# Nanobody mutations on an acidic, partly greasy site of a PemK family regulator

At the centre of this site sits a single glutamate. In the starting design, four binder residues from all three binding loops gathered around it. The target is a PemK family transcriptional regulator from bacteria, and the binder is a nanobody. Every structure and every binding effect described here was predicted, not measured, and could be wrong.

Target sequence: MAGLICRGEIRWYKFSKPDKKRPVLVLTRATHIEYLKTVTVAPITSAIREVPSQVHLSIEDGLQNDCVVNLDHLRTVEKSHLGSLIATLSNDRLVEIKIAILYALGF

Starting nanobody sequence: QVQLVESGGGSVQAGGSLRLSCAASGTTDLRVYEGWFRQAPGKEREGVAALNLISGKTYYADSVKGRFTVSLDNAKNTVYLQMNSLKPEDTALYYCAASLGAFYNRLSPSLYEYWGQGTQVTVSA

Predicted starting complex, target first:
């Protein structure tokens, strides 16, 4: 059975250019996500800059290394390109993500 | 913008207790961390304690673990630093500070954007 894609999930994402798998955080709200062809994600990267638009992740979040979610680089991607589940962020972590999104977008 | 006002400093004998308060005002709902920092004469400002305002998790410098406790009163937008078993080496100007970022280095002064003016703590032998 194919699992539902849910907000807060960290999944592998296969970029078509370059052909490389990278982790992404799923941001699109749960309402209607099953009907959408595309979702909004934020990339996860090891290029840590300690700015408010990045949220630090670690082994405590289910990642193998220290890394950051980069909210300056929000992307719309095809759902079919989302891969296997790596981890799911807690609700508290998603509040931190919200604050970083508001900062990155200037709200 | 966030404004921070410390209070509760004073003089106390070694082994005594003090409670510092940090009242926040302005646009306070977008903060991730509030931290306590201190600076003794001739020394660099150092991190003492931090509180994640969302999760309630706390972080302490090794020199104060077990003696200091940070807590939050959401209704008053006020963070407290309870300082017990005070030592002369705790003498310093104490600052509260706030950060918008979900950082790993929670006790680093360079990662905090908003600062209070400080409150003096003096611990006599």
């Amino acid at each position: 059975m194919a699992g539902l894609i849910c907000r807060g999930e960290i999944r592998w994402y296969k970029f078509s250019k370059p052909d490389k798998k990278r982790p992404v955080l799923v941001l699109t709200r749960a309402t209607h996500i099953e009907y959408l062809k595309t979702v909004t994600v934020a990339p996860i990267t090891s290029a840590i800059r300690e700015v408010p638009s990045q949220v630090h992740l670690s082994i405590e979040d289910g990642l193998q290394n220290d890394c950051v979610v980069n909210l300056d680089h929000l992307r719309t991607v095809e759902k079919s390109h989302l891969g296997s589940l790596i981890a799911t962020l807690s609700n508290d972590r998603l509040v931190e993500i919200k604050i970083a999104i508001l900062y990155a977008l200037g709200f | 913008q966030v404004q921070l006002v410390e209070s509760g400093g004073g003089s106390v004998q070694a082994g005594g207790s003090l409670r510092l308060s940090c009242a926040a005002s302005g646009t306070t709902d977008l903060r991730v961390y509030e931290g306590w920092f201190r600076q003794a004469p001739g020394k660099e400002r150092e991190g003492v304690a931090a509180l994640n305002l969302i999760s309630g998790k706390t972080y302490y410098a090794d020199s104060v673990k077990g003696r200091f406790t940070v807590s939050l009163d959401n209704a008053k937008n006020t963070v407290y630093l309870q300082m017990n078993s005070l030592k002369p080496e705790d003498t310093a100007l104490y600052y509260c500070a706030a950060s918008l970022g979900a950082f790993y280095n929670r006790l680093s002064p360079s990662l905090y954007e908003y600062w209070g003016q400080g409150t003096q703590v003096t611990v006599s032998a």

Residues are numbered sequentially along each chain. The central glutamate is target E96, on a helix that also presents D92, V95 and I99. In the starting design, binder V32 in CDR1 packed against E96 and I99. In CDR2, N52 hydrogen-bonded to E96, I54 lay against D92, V95 and E96, S55 touched D92, and K57 formed a salt bridge with target E60. CDR3 covered the rest: L100 met Y103, A102 met V55 and E96, F103 covered E50, V51 and P52, Y104 met H56, N105 hydrogen-bonded to E50, and L111 also rested on E50. The backbone of A102 was hydrogen-bonded to the backbone of H56. This was the first current lead.

## Step 1: G to L at position 101

The mutation was G to L at position 101, in CDR3. The glycine made only marginal contact with target P52. Predicted binding was strongly reduced, and the current lead stayed as it was. No reliable placement was predicted for L101, so its contacts are unknown. A likely reason is bulk: leucine adds a side chain where glycine has none, in a loop whose neighbours were already in contact.

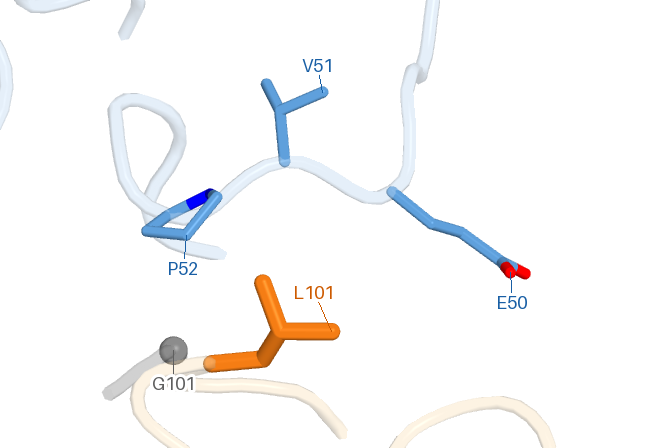
G to L at position 101, near target residues E50, V51 and P52, with the old side chain in gray, the new one in orange and the target in blue. Here and below, any dashes link polar atoms that lie close in one sampled model; the discussion ignores those that don't recur across predictions.

## Step 2: S to K at position 55 and F to E at position 103

Two mutations came together: S to K at position 55 in CDR2, and F to E at position 103 in CDR3. S55 had packed against target D92, while F103 had covered E50, V51 and P52. Predicted binding was strongly reduced, and neither mutation was kept. The model gave no trustworthy position for either new side chain. E103 would have brought a negative charge towards E50, which is probably unfavorable, but the pair does not show how much each mutation contributed.

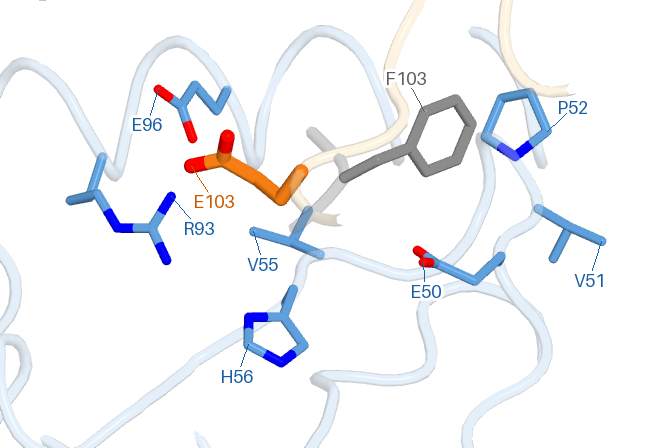
F to E at position 103, laid onto the earlier design's pose, with target residues E50, V51, P52, V55, H56, R93 and E96.

## Step 3: N to H at position 52

Next came N to H at position 52, in CDR2. The asparagine had supplied a hydrogen bond to the central E96. With histidine, predicted binding was strongly reduced, and N52 remained in the current lead. The new contacts could not be read with any confidence. Histidine can also form hydrogen bonds, so polarity alone does not explain the loss; its larger ring may simply have fitted less well.

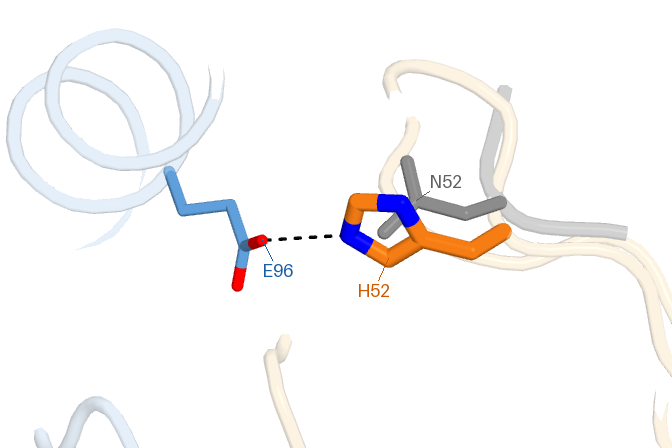
N to H at position 52, beside target residue E96.

## Step 4: A to F at position 102

This step changed A to F at position 102, in CDR3. The alanine side chain packed against target V55 and E96, while its backbone bonded to that of H56. Predicted binding fell sharply, so the alanine stayed. Where F102 would sit remained unclear. The likely problem was size, since a large aromatic ring replaced a single methyl group at a closely packed point.

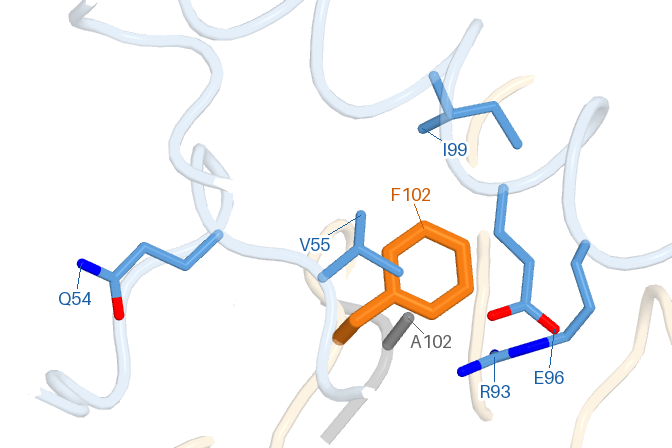
A to F at position 102, with target residues Q54, V55, R93, E96 and I99.

## Step 5: F to W at position 103

At position 103 in CDR3, F was changed to W. The phenylalanine covered target E50, V51 and P52. Predicted binding was plainly reduced, though less severely than in the steps before, and F103 was retained. The prediction left the tryptophan's contacts unresolved. Aromatic character was preserved, so the extra bulk is the more likely cause.

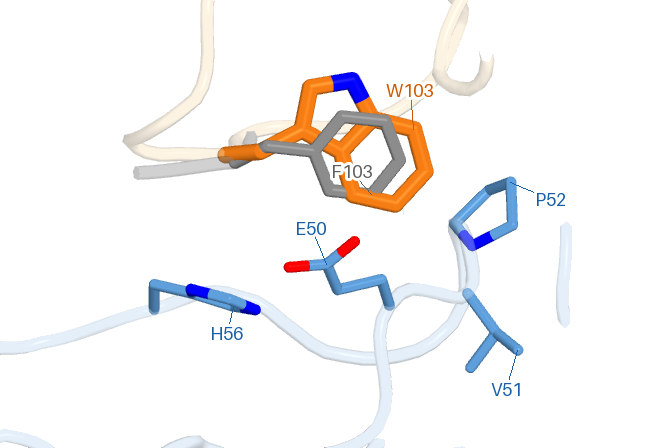
F to W at position 103, with target residues E50, V51, P52 and H56.

## Step 6: L to F at position 111

The mutation here was L to F at position 111, near the end of CDR3. The leucine rested against target E50. Predicted binding was strongly reduced, and the current lead did not change. No dependable arrangement emerged for F111. One contact with E50 seems too little to account for so large a loss; the wider, rigid ring may have disturbed the loop, but the contacts do not show it.

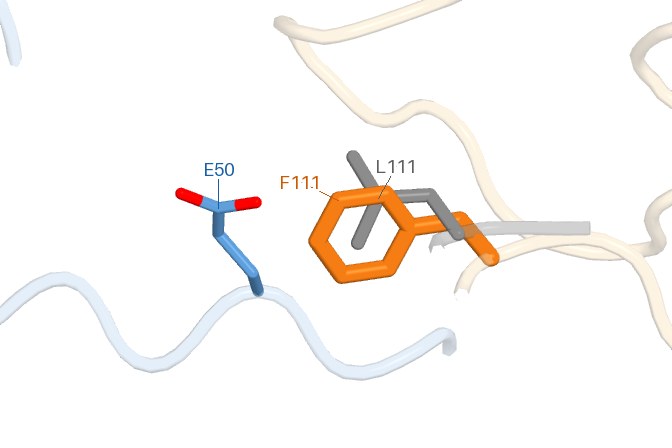
L to F at position 111, beside target residue E50.

## Step 7: F to L at position 103

Position 103 was then changed from F to L, with the same starting contacts to target E50, V51 and P52. Predicted binding was strongly reduced, and the phenylalanine was kept. The leucine's position was too uncertain to interpret. Since leucine is also hydrophobic, the loss hints that the flat aromatic ring mattered, and not just greasiness.

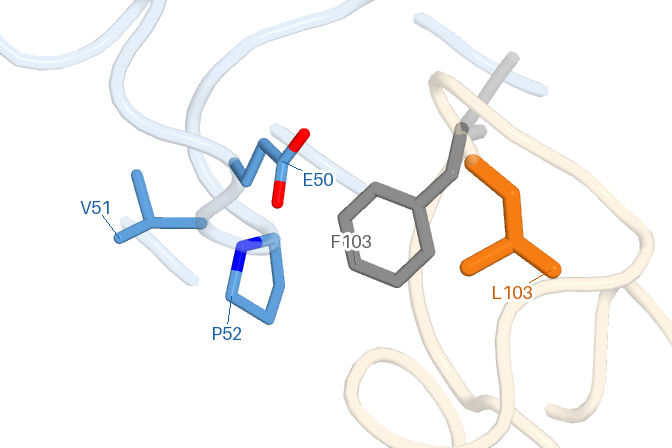
F to L at position 103, with target residues E50, V51 and P52.

## Step 8: F to T at position 103

The same residue was changed once more, this time from F to T. Again, the side chain being replaced was the one covering target E50, V51 and P52. Predicted binding was strongly reduced, leaving the current lead in place. T103 had no believable pose. Threonine is small and has no ring, so it probably could not replace the surface that phenylalanine offered to V51 and P52.

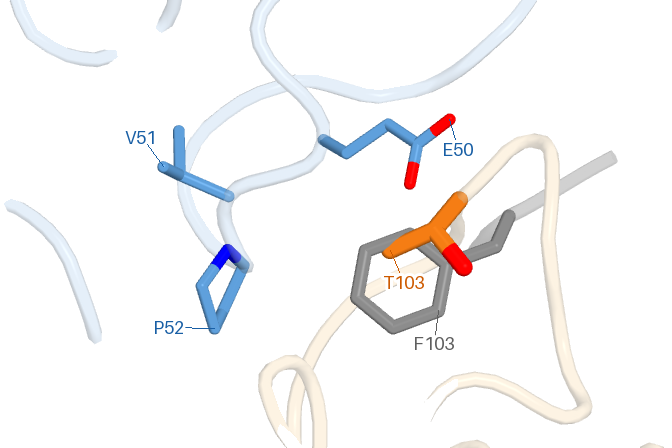
F to T at position 103, with target residues E50, V51 and P52.

## Step 9: Y to W at position 104

Attention moved along CDR3 to Y to W at position 104. The tyrosine packed against target H56. Predicted binding was reduced, though not as drastically as in most earlier steps, and Y104 stayed. The tryptophan could not be placed with confidence. It kept an aromatic ring but was bulkier and lacked the tyrosine's hydroxyl; which difference mattered cannot be told.

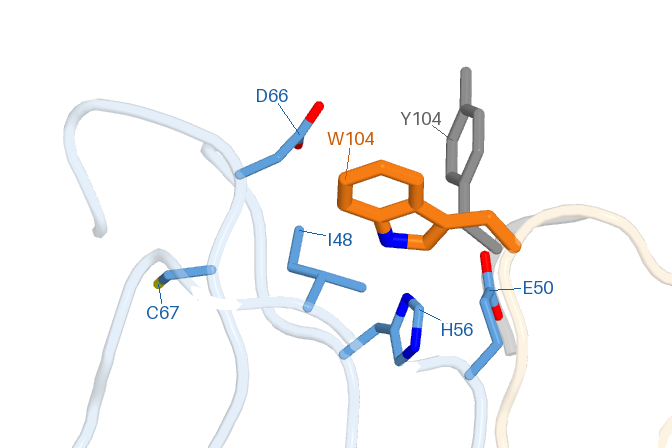
Y to W at position 104, with target residues I48, E50, H56, D66 and C67.

## Step 10: L to M at position 111

Position 111 was revisited with L to M. As before, the leucine's contact was with target E50. Predicted binding was strongly reduced, and L111 was kept. The model offered no firm contacts for the methionine. Both side chains are hydrophobic and similar in size, so the contacts do not explain this result; methionine's greater flexibility is only a possible factor.

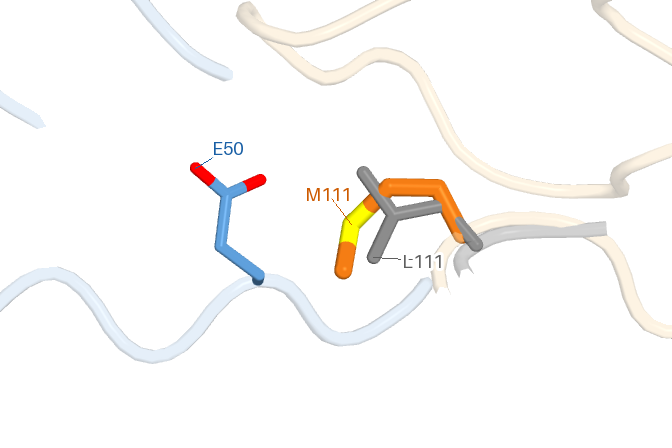
L to M at position 111, beside target residue E50.

## Step 11: Y to R at position 104

The next mutation was Y to R at position 104, replacing the tyrosine that packed on target H56. Predicted binding was improved, and R104 entered the current lead. The arginine still packed against H56, and it also reached D66, forming a salt bridge there. The new pairing of opposite charges is the likely reason.

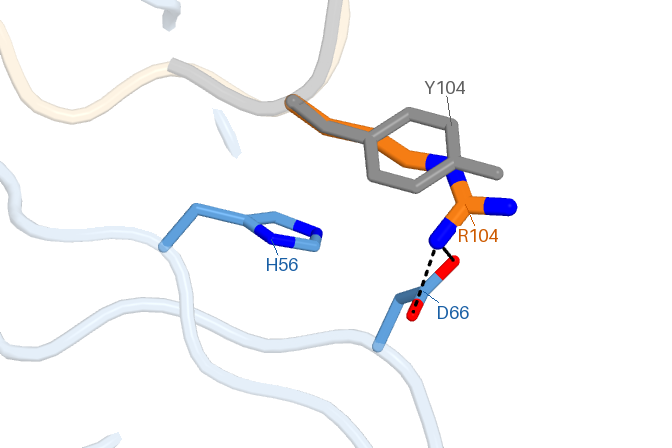
Y to R at position 104, with target residues H56 and D66.

## Step 12: F to Y at position 103

With R104 in place, F was changed to Y at position 103. The phenylalanine still covered target E50, V51 and P52. Predicted binding was essentially unchanged, so F103 stayed in the current lead. Y103 packed against the same three residues. Tyrosine keeps the aromatic ring, which probably explains why it was tolerated, and its added hydroxyl brought no visible new contact.

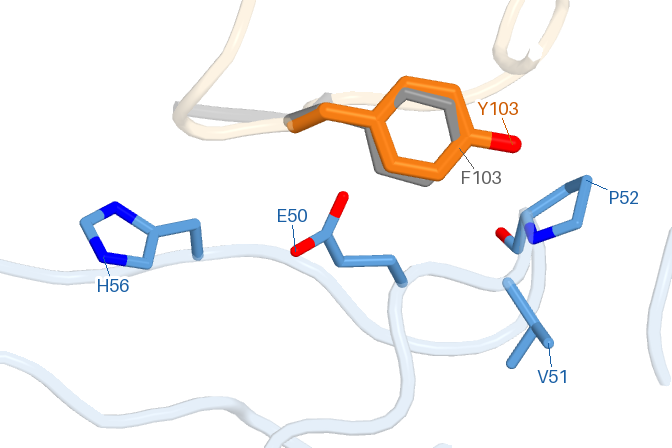
F to Y at position 103, with target residues E50, V51, P52 and H56.

## Step 13: A to W at position 102 and L to N at position 111

Two CDR3 mutations were combined: A to W at position 102 and L to N at position 111. A102 packed on target V55 and E96 and held the backbone bond to H56; L111 rested on E50. Predicted binding was strongly reduced, and both original residues were retained. Neither replacement had a settled pose. Tryptophan's bulk may have been a problem at position 102, as phenylalanine's may have been, but the separate effect of N111 remains unknown.

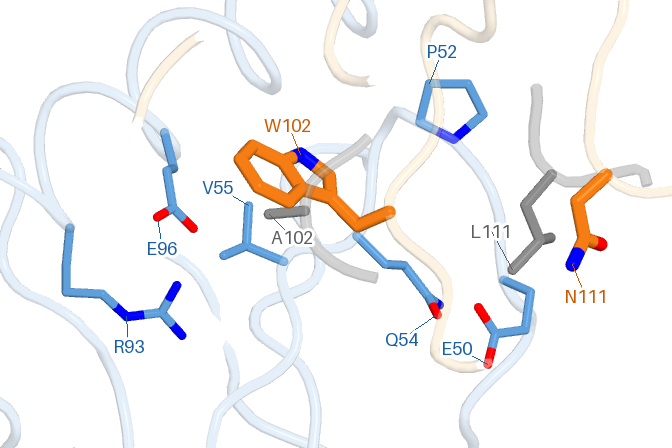
A to W at position 102 and L to N at position 111, with target residues E50, P52, Q54, V55, R93 and E96.

## Step 14: A to S at position 102

Position 102 was changed again, from A to S. The alanine was still packing on target V55 and E96, with its backbone bonded to H56. Predicted binding was improved, and S102 joined R104 in the current lead. The serine kept all of those contacts and added a hydrogen bond to E96. It is nearly as small as alanine, so the likely gain was a polar group beside the acidic E96 at little cost in space.

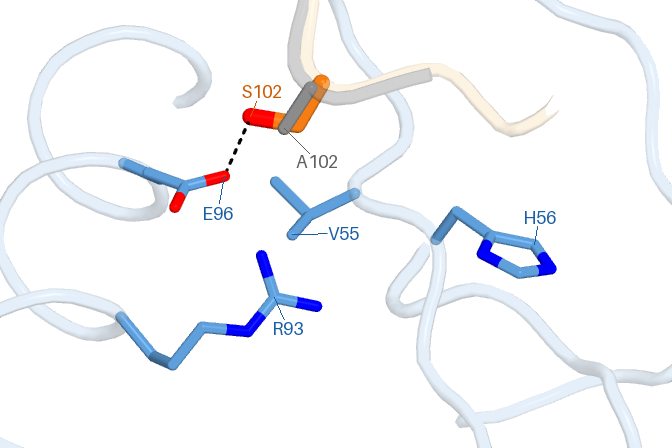
A to S at position 102, with target residues V55, H56, R93 and E96.

## Step 15: V to H at position 32

This step changed V to H at position 32, in CDR1. The valine packed against target E96 and I99. Predicted binding was strongly reduced, and V32 was kept. The histidine's contacts could not be determined. A likely reason is that a larger, polar ring suited the hydrophobic I99 less well than valine did.

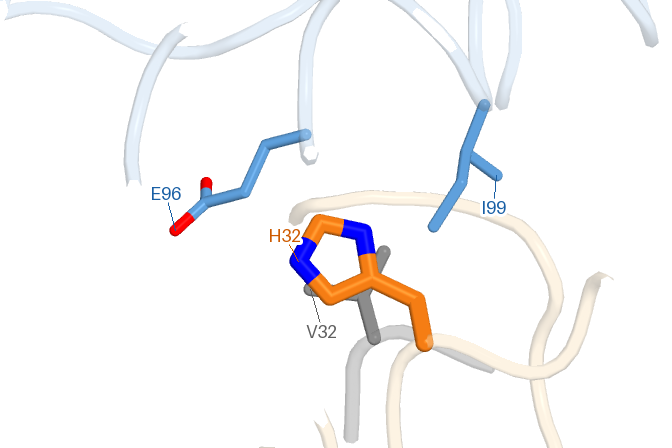
V to H at position 32, with target residues E96 and I99.

## Step 16: F to Y at position 103 and R to P at position 106

F to Y at position 103 returned, now paired with R to P at position 106, also in CDR3. F103 covered target E50, V51 and P52, while R106 only grazed H56. Predicted binding was improved, and both mutations entered the current lead. Y103 kept E50 and V51 but no longer packed on P52, which L100 now contacted instead. P106 had no steady contact with the target. Proline is rigid and may have helped the loop hold its shape, but P106 was never tested alone, so the gain belongs to the pair.

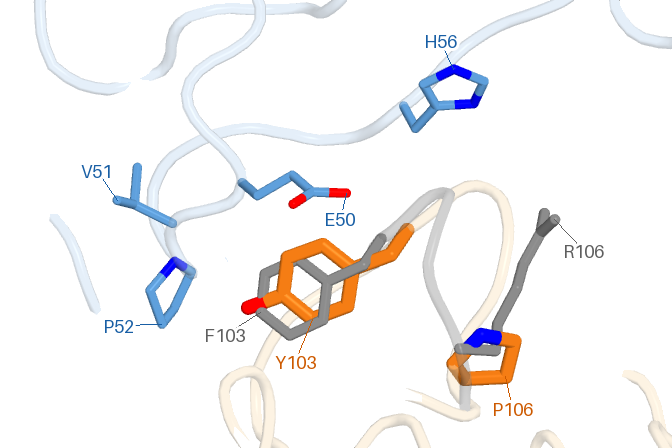
F to Y at position 103 and R to P at position 106, with target residues E50, V51, P52 and H56.

## Step 17: I to L at position 54 and S to L at position 55

Two neighbours in CDR2 were changed together: I to L at position 54 and S to L at position 55. I54 packed on target D92, V95 and E96, while S55 now made only slight contact with D92. Predicted binding was strongly reduced, and neither mutation was carried forward. Both leucines lacked a credible placement. L55 would have put a greasy side chain near the charged D92, a plausible drawback, but the two effects cannot be separated.

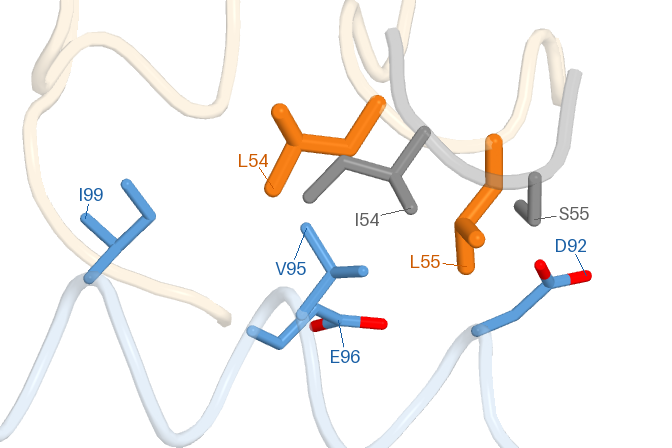
I to L at position 54 and S to L at position 55, with target residues D92, V95, E96 and I99.

## The final design

The best design overall was the lead from step 16, carrying S102, Y103, R104 and P106. Its predicted binding was strongly improved over the starting design, and its modelled interface was confident. S102 was also modelled with a hydrogen bond to target R93.

Final nanobody sequence: QVQLVESGGGSVQAGGSLRLSCAASGTTDLRVYEGWFRQAPGKEREGVAALNLISGKTYYADSVKGRFTVSLDNAKNTVYLQMNSLKPEDTALYYCAASLGSYRNPLSPSLYEYWGQGTQVTVSA

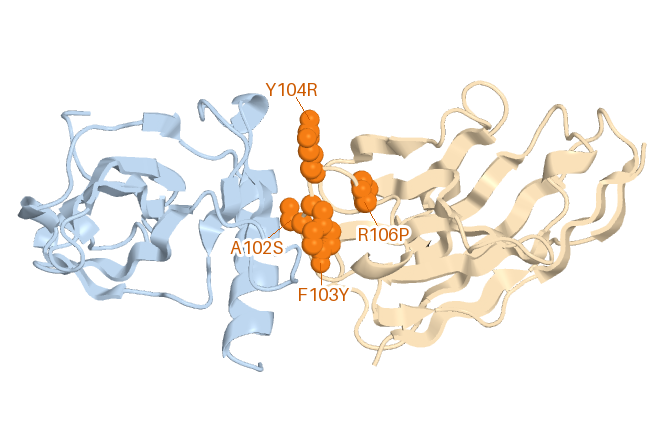
The whole final complex, with the target in pale blue, the binder in pale orange, and the side chains that differ from the start as orange spheres.

## What this target wants from a binder

The predictions favor a binder that surrounds E96 with small, well-fitted contacts. At position 102, that means a small side chain, with serine preferred over alanine; phenylalanine did badly alone, and tryptophan did badly in a pair. N52 is best kept for its hydrogen bond to E96, and V32 for its compact hydrophobic contact with E96 and I99.

Along E50, V51 and P52, position 103 calls for a single aromatic ring of moderate size. Phenylalanine and tyrosine looked interchangeable when compared directly, whereas tryptophan, leucine and threonine were all predicted to be worse. Glutamate also failed, though only alongside another mutation. At position 104, a positive charge that can reach D66 while still packing on H56 is favored over either aromatic residue tested.

Some positions call for caution. L111 tolerated neither phenylalanine nor methionine, for reasons its single contact with E50 does not reveal. G101 is best left without a side chain, as far as the one leucine test shows. I54 and S55 are sensibly retained, although their replacements were tested only in pairs. K57, which pairs with E60, was never varied, so its importance is inferred from opposite charges alone. Proline at position 106 is favored only together with Y103.

The broad pattern is to match the target's acidic residues with positive or hydrogen-bonding groups, keep compact hydrophobic and aromatic contacts on its greasy patches, and avoid added bulk where the loops already fit closely.